The site on this META domain-containing protein, from a Microthrixaceae bacterium, posed a mixed chemical problem. Its strands and loops set arginines and carboxylates beside exposed hydrophobic side chains, so a partner had to bury nonpolar surface while accommodating both kinds of charge. The binder was a 67-residue helical miniprotein. All structures were modelled, and the binding effects were predicted by scoring those interfaces, not measured.

Target sequence: MQSDPLDATRWALEYLTLDGVSHMVSGRRVPEIAFLDGRVSADDGVNFAEGTYELEKDSFSASVSSTTSLSYPQEALPEHDLFEHLSSAHAAVLHGDFLHLRFGEGDNELVYHYEEEGAPA

Starting binder: NEEEEEEEEEYTDEELDLMRDIYRYLFKYMGGDSAYYMAILMLRLKGAKNSKERIEALKSFYAALQQ

Backbone model:
């Protein structure tokens, strides 16, 4: 009974909803998030961050810090604020092959699709 | 005596793809030390003068990890 459904999984960002408006990921590199042994790693298509997470039922929290400081392209994309959104996440809901991380106040979420082990980059 | 120009160039897609491969490896196999290894990599990339040197540094770093 010690299972954590996120442990040892990797997910690719499908879309995000900001104040009720959904944005498909449009950059060449699809942001990923991975969970392992209470640790979380994420990227926003440019930079990478790591930290820890906790999940209890649907209650989720994560604390991540960037491990890189690469320059972003001139055209800003919605996913470039991903680490801020992740650090304010408070619920995780699994539905089918999708992970919904709800963050902030109102209608905000990151929606990731499950990736099989060994999926190409 | 040439002076270096600014270093405002963006990383290329090839560089970013290699960094993701390295990051996945570090996260999976280096545990809590993954951030430390990323810091070492970033320091080496800071010392590179151009994209060619960054690619060489990335490939060399990755190869050393995988042995």
């Amino acid at each position: 009974m010690q299972s954590d459904p996120l442990d040892a999984t990797r997910w690719a960002l499908e879309y995000l909803t900001l104040d009720g408006v959904s944005h498909m990921v449009s950059g060449r590199r699809v942001p990923e998030i991975a969970f392992l042994d209470g640790r979380v790693s994420a990227d926003d298509g440019v930079n990478f961050a790591e930290g820890t997470y906790e999940l209890e039922k649907d209650s989720f929290s994560a604390s991540v810090s960037s491990t890189t400081s690469l320059s972003y392209p001139q055209e800003a994309l919605p996913e470039h604020d991903l680490f801020e959104h992740l650090s304010s996440a408070h619920a995780a809901v699994l539905h089918g092959d999708f992970l919904h991380l709800r963050f902030g106040e109102g209608d905000n979420e990151l929606v990731y699709h499950y990736e099989e082990e060994g999926a190409p980059a | 005596n040439e002076e270096e120009e600014e270093e405002e160039e963006e990383y290329t897609d090839e560089e970013l793809d290699l960094m993701r491969d390295i990051y996945r490896y570090l996260f999976k196999y280096m545990g809590g030390d993954s951030a430390y290894y990323m810091a070492i990599l970033m320091l080496r990339l800071k010392g590179a003068k151009n994209s060619k040197e960054r690619i060489e540094a990335l490939k060399s770093f990755y190869a050393a990890l995988q042995q």

## Variant 1: positions 27 and 35

The first edits were Phe27→Tyr + Ala35→Gly. Phe27, on the binder's first helix, lay against target Ala34, Phe35, Leu36, Arg39, Val40, Ser41 and Glu50, while Ala35, on the second, grazed Glu50 and Thr67. Predicted binding fell sharply, and no reliable complex emerged. The hydroxyl may have crowded the ring's site, or glycine may have loosened its helix.

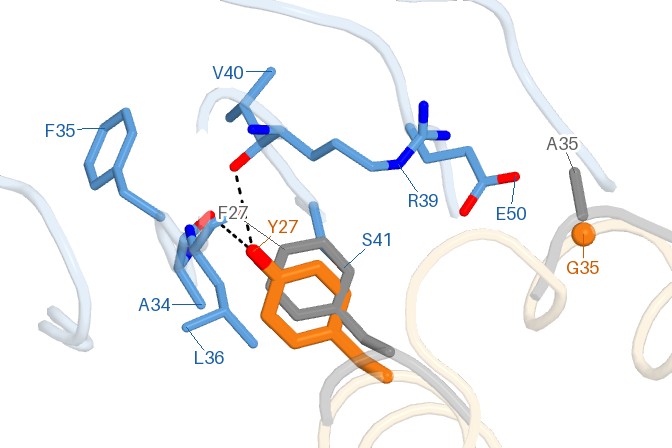
Phe27→Tyr + Ala35→Gly near target Ala34, Leu36, Arg39 and Glu50, with old side chains gray, new ones orange and target residues blue. Only one of the repeated predictions is pictured each time, with dashes for its possible hydrogen bonds; the discussion ignores those that don't recur across predictions.

## Variant 2: positions 16 and 24

Next came Leu16→Asp + Arg24→Gln. Leu16 rested on target Arg29, and Arg24 formed a salt bridge with target Glu32, close to the like charge of Arg10. Introduced into the running best, the pair produced a large predicted loss in binding. The binder could not be placed with confidence; lost packing, lost charge pairing or both could have been responsible.

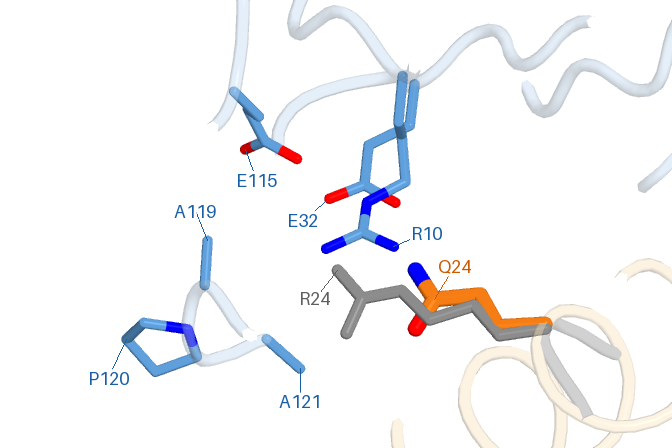
Arg24→Gln, overlaid on the earlier pose, near target Arg10 and Glu32.

## Variant 3: position 17

Asp17→Met replaced a first-helix carboxylate paired with target Arg28. After this edit, the binder was predicted to bind much more loosely. Methionine found no stable contact, so it probably gave up the salt bridge with nothing in exchange.

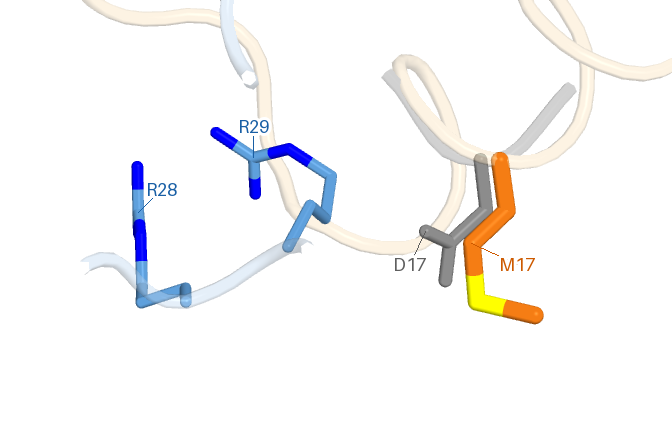
Asp17→Met beside target Arg28 and Arg29.

## Variant 4: position 20

Arg20→Glu reversed a charge on the first helix. The arginine formed a salt bridge with target Asp43, hydrogen-bonded to the Val30 backbone and lay against Glu32 and Phe48. Binding was expected to decrease steeply relative to the running best. No dependable pose remained, plausibly because glutamate faced two acids and could not donate the hydrogen bond.

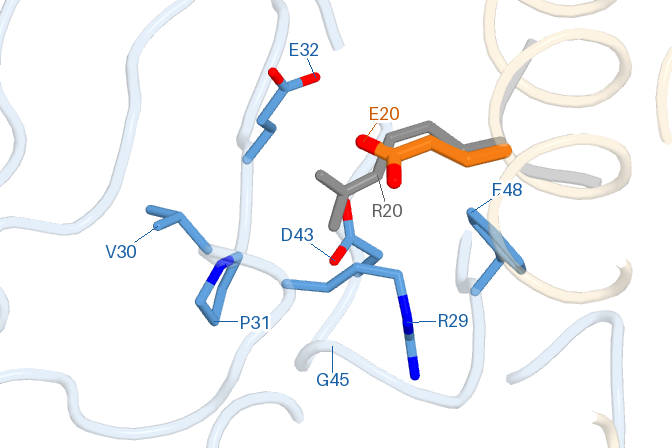
Arg20→Glu, overlaid on the earlier pose, near target Val30, Glu32, Asp43 and Phe48.

## Variant 5: positions 24 and 27

Arg24→Val + Phe27→Tyr altered both the partner of target Glu32 and the ring lying across the strands. Predicted binding went far downward, without a credible docking arrangement. Both variants containing Tyr27 had now fared badly, but neither isolated it.

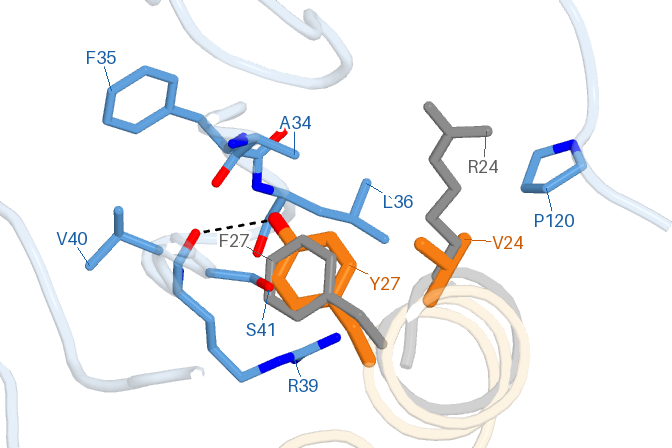
Arg24→Val + Phe27→Tyr near target Ala34, Leu36, Ser41 and Pro120.

## Variant 6: position 10

Glu10→Tyr changed a binder loop residue that only brushed target Tyr72, Pro73 and Gln74. It produced a large gain in predicted binding and became the running best. The tyrosine settled against target Ser71, Tyr72 and Pro73, although binder Tyr23 lost its hydrogen bond to the target Ala49 backbone. An aromatic ring presumably covered this tyrosine and proline surface better than a carboxylate, which is costly to desolvate.

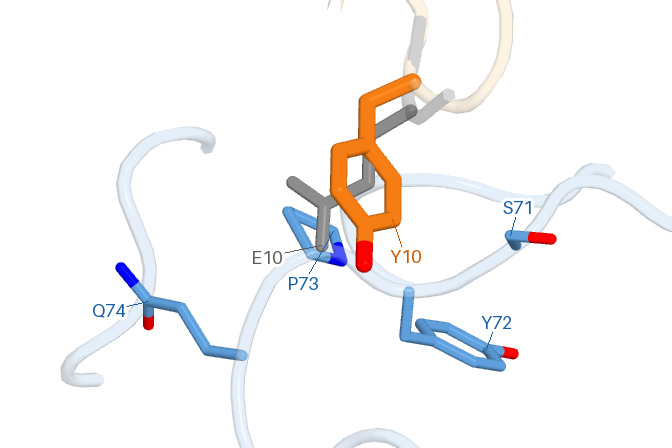
Glu10→Tyr beside target Ser71, Tyr72, Pro73 and Gln74.

## Variant 7: position 27

Phe27→Asn, made with Tyr10 in place, removed the ring spanning target Ala34 to Leu36 and Arg39 to Ser41. The binder was predicted to bind far more weakly. Asparagine made only a hydrogen bond to target Ser41, and binder Tyr23 traded its bonds to Glu50 and Thr67 for contacts with Ser41 and Ala42. One polar contact apparently could not replace such broad packing.

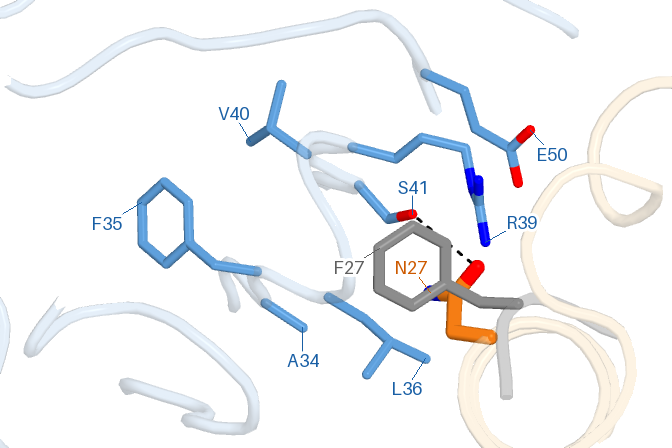
Phe27→Asn among target Ala34, Leu36, Arg39 and Ser41.

## Variant 8: positions 19 and 23

Met19→Leu + Tyr23→Asn changed two first-helix residues touching target Phe48. Met19 also reached Leu70, and Tyr23 hydrogen-bonded to Glu50 and Thr67. Binding was expected to increase, and this variant became the running best, retaining Tyr10. Both new residues still met Phe48, Asn23 hydrogen-bonded to target Ser41, and binder Met38 gained contact with Thr67. The more compact pair may have seated the helices better, though neither edit could be credited alone.

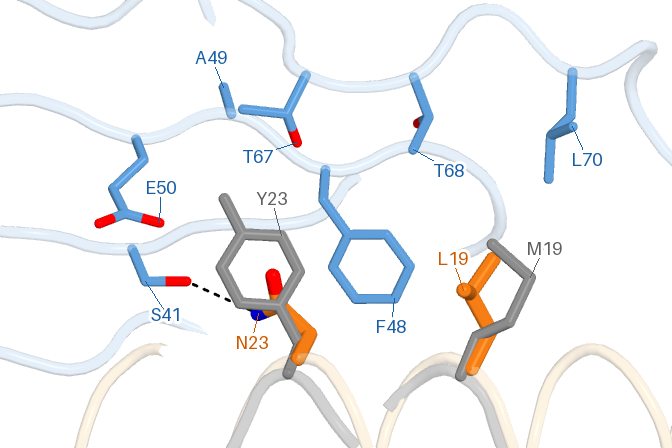
Met19→Leu + Tyr23→Asn near target Ser41, Phe48, Glu50, Thr67 and Leu70.

## Variant 9: position 60

Ser60→Glu changed a third-helix residue with no lasting target contact. Predicted binding moved in neither direction, and the edit was not kept. The glutamate also stayed clear of the target.

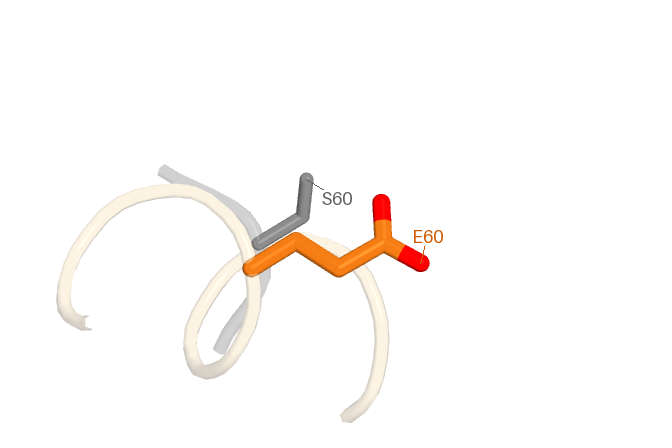
Ser60→Glu, with no target residue close enough to draw.

## Variant 10: position 17

Asp17→Tyr removed salt bridges that now reached both target Arg28 and Arg29. It produced no net change in computed binding, so Asp17 stayed. Tyrosine lay against Arg29, which binder Arg20 no longer touched. Ring packing against arginine may have compensated where methionine had not, although the two were tried in different backgrounds.

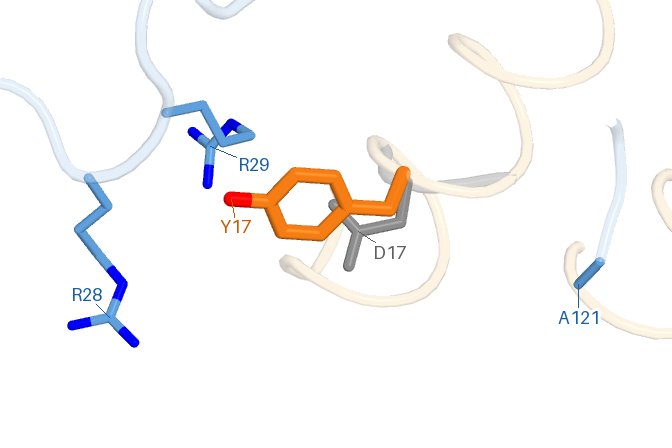
Asp17→Tyr near target Arg28, Arg29 and Ala121.

## Variant 11: positions 7 and 64

Glu7→Pro + Ala64→Glu involved a loop residue and a third-helix residue, neither steadily engaging the target. The binder was predicted to bind about as before. The replacements formed no persistent contacts either and were not carried forward.

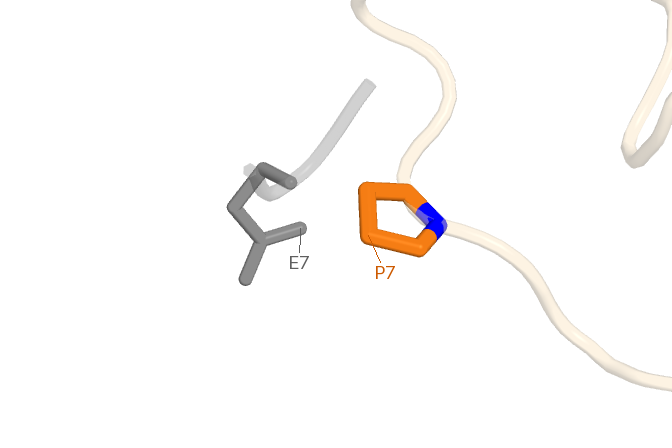
Glu7→Pro, with the old binder overlaid on the new pose and no target residue nearby.

## Variant 12: positions 15 and 30

Glu15→Ala + Met30→Lys altered two first-helix residues without regular target partners. Binding was expected to stay level with the running best, which was retained. Both positions remained outside the interface, probably explaining their tolerance.

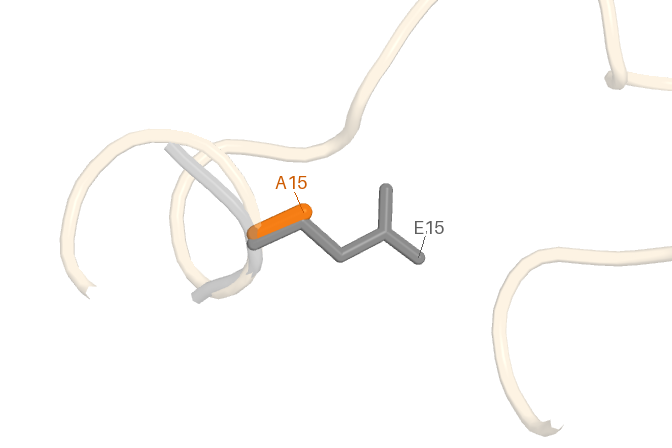
Glu15→Ala, with no target residue within drawing range.

## Variant 13: positions 16 and 27

In Leu16→Phe + Phe27→Gln, the leucine had touched target Arg29 and Val46, and the phenylalanine had covered the strands. Predicted binding went down. Phe16 additionally reached target Gly45 and Phe48, and new backbone hydrogen bonds formed elsewhere, but binder Asp17 lost its bridge to Arg29. Gln27 only touched Ser41 and hydrogen-bonded to the Ala34 backbone. The missing ring at 27 probably outweighed the additions, though the edits were not separated.

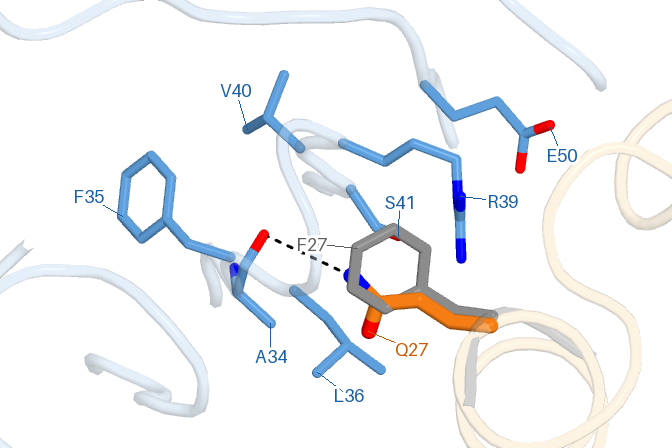
Phe27→Gln among target Ala34, Leu36, Arg39 and Ser41.

## Variant 14: positions 24 and 28

Arg24→Pro + Lys28→Leu followed. Arg24 paired with target Glu32 and hydrogen-bonded to the Ala119 and Pro120 backbone, whereas Lys28 only skimmed Leu36. Together the edits produced a loss in predicted binding. Pro24 held no contact, Leu28 still only skimmed Leu36, and binder Arg20 lost its packing on Glu32. Losing the arginine's bonds was a plausible cause, perhaps compounded by proline straining the helix.

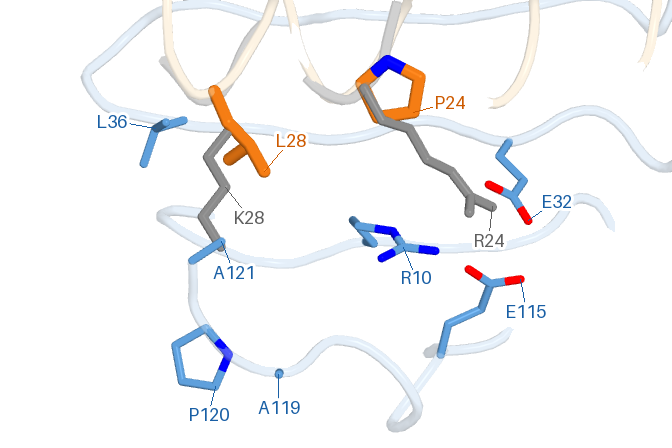
Arg24→Pro + Lys28→Leu near target Glu32, Leu36, Ala119 and Pro120.

## Variant 15: position 56

Glu56→Lys reversed a third-helix charge that had no consistent target partner. Afterwards, modelled binding was much as before, and the edit was left behind. Lysine likewise made no contact, so the target probably felt little of the reversal.

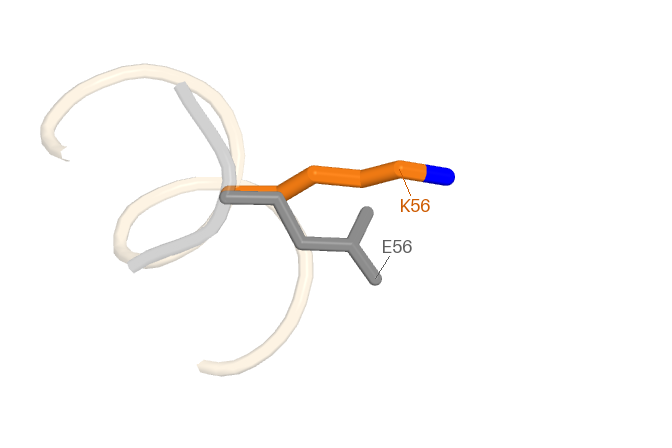
Glu56→Lys, with no target residue near enough to show.

## Variant 16: positions 27 and 38

Phe27→Arg + Met38→Lys replaced the ring on the strands and a second-helix methionine resting on target Thr67 and Thr68. Binding was expected to drop far below that of the running best. No trustworthy pose was found, possibly because burying charge at either packing position was too costly.

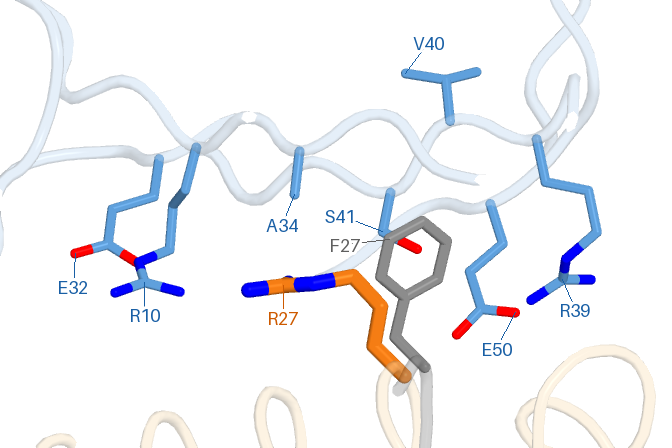
Phe27→Arg near target Glu32, Ala34, Arg39 and Glu50.

## What this target wants

The best design was variant 8, carrying Glu10→Tyr + Met19→Leu + Tyr23→Asn. Its interface was confidently modelled, and its predicted binding far exceeded that of the start.

Final binder: NEEEEEEEEYYTDEELDLLRDINRYLFKYMGGDSAYYMAILMLRLKGAKNSKERIEALKSFYAALQQ

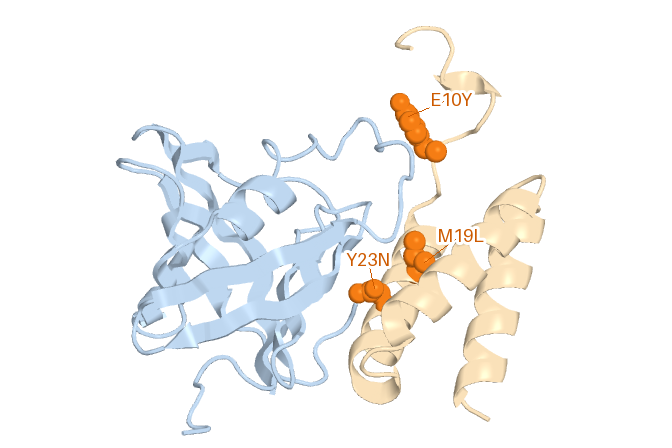
The final complex, with the target pale blue, the binder pale orange and side chains that differ from the start as orange spheres.

The predictions favored two aromatic anchors on the binder: Phe27 across the target's strands and Tyr10 against its Ser71 to Pro73 loop. Between them, they favored Leu19 and Asn23 as a pair over target Phe48, with the amide reaching Ser41. Arg20 suited target Glu32 and Asp43, and Arg24 appeared to suit Glu32, although it was never changed alone. Facing target Arg28 and Arg29, position 17 accepted aspartate or tyrosine. Binder Tyr11, Leu16, Met38 and Met42 supplied further packing, without being tested individually.

The predictions argued against a small polar residue at 27, an acid at 20 and methionine at 17, and every variant that replaced Phe27 or Arg24 lost ground. Edits confined to positions outside the interface brought no predicted benefit.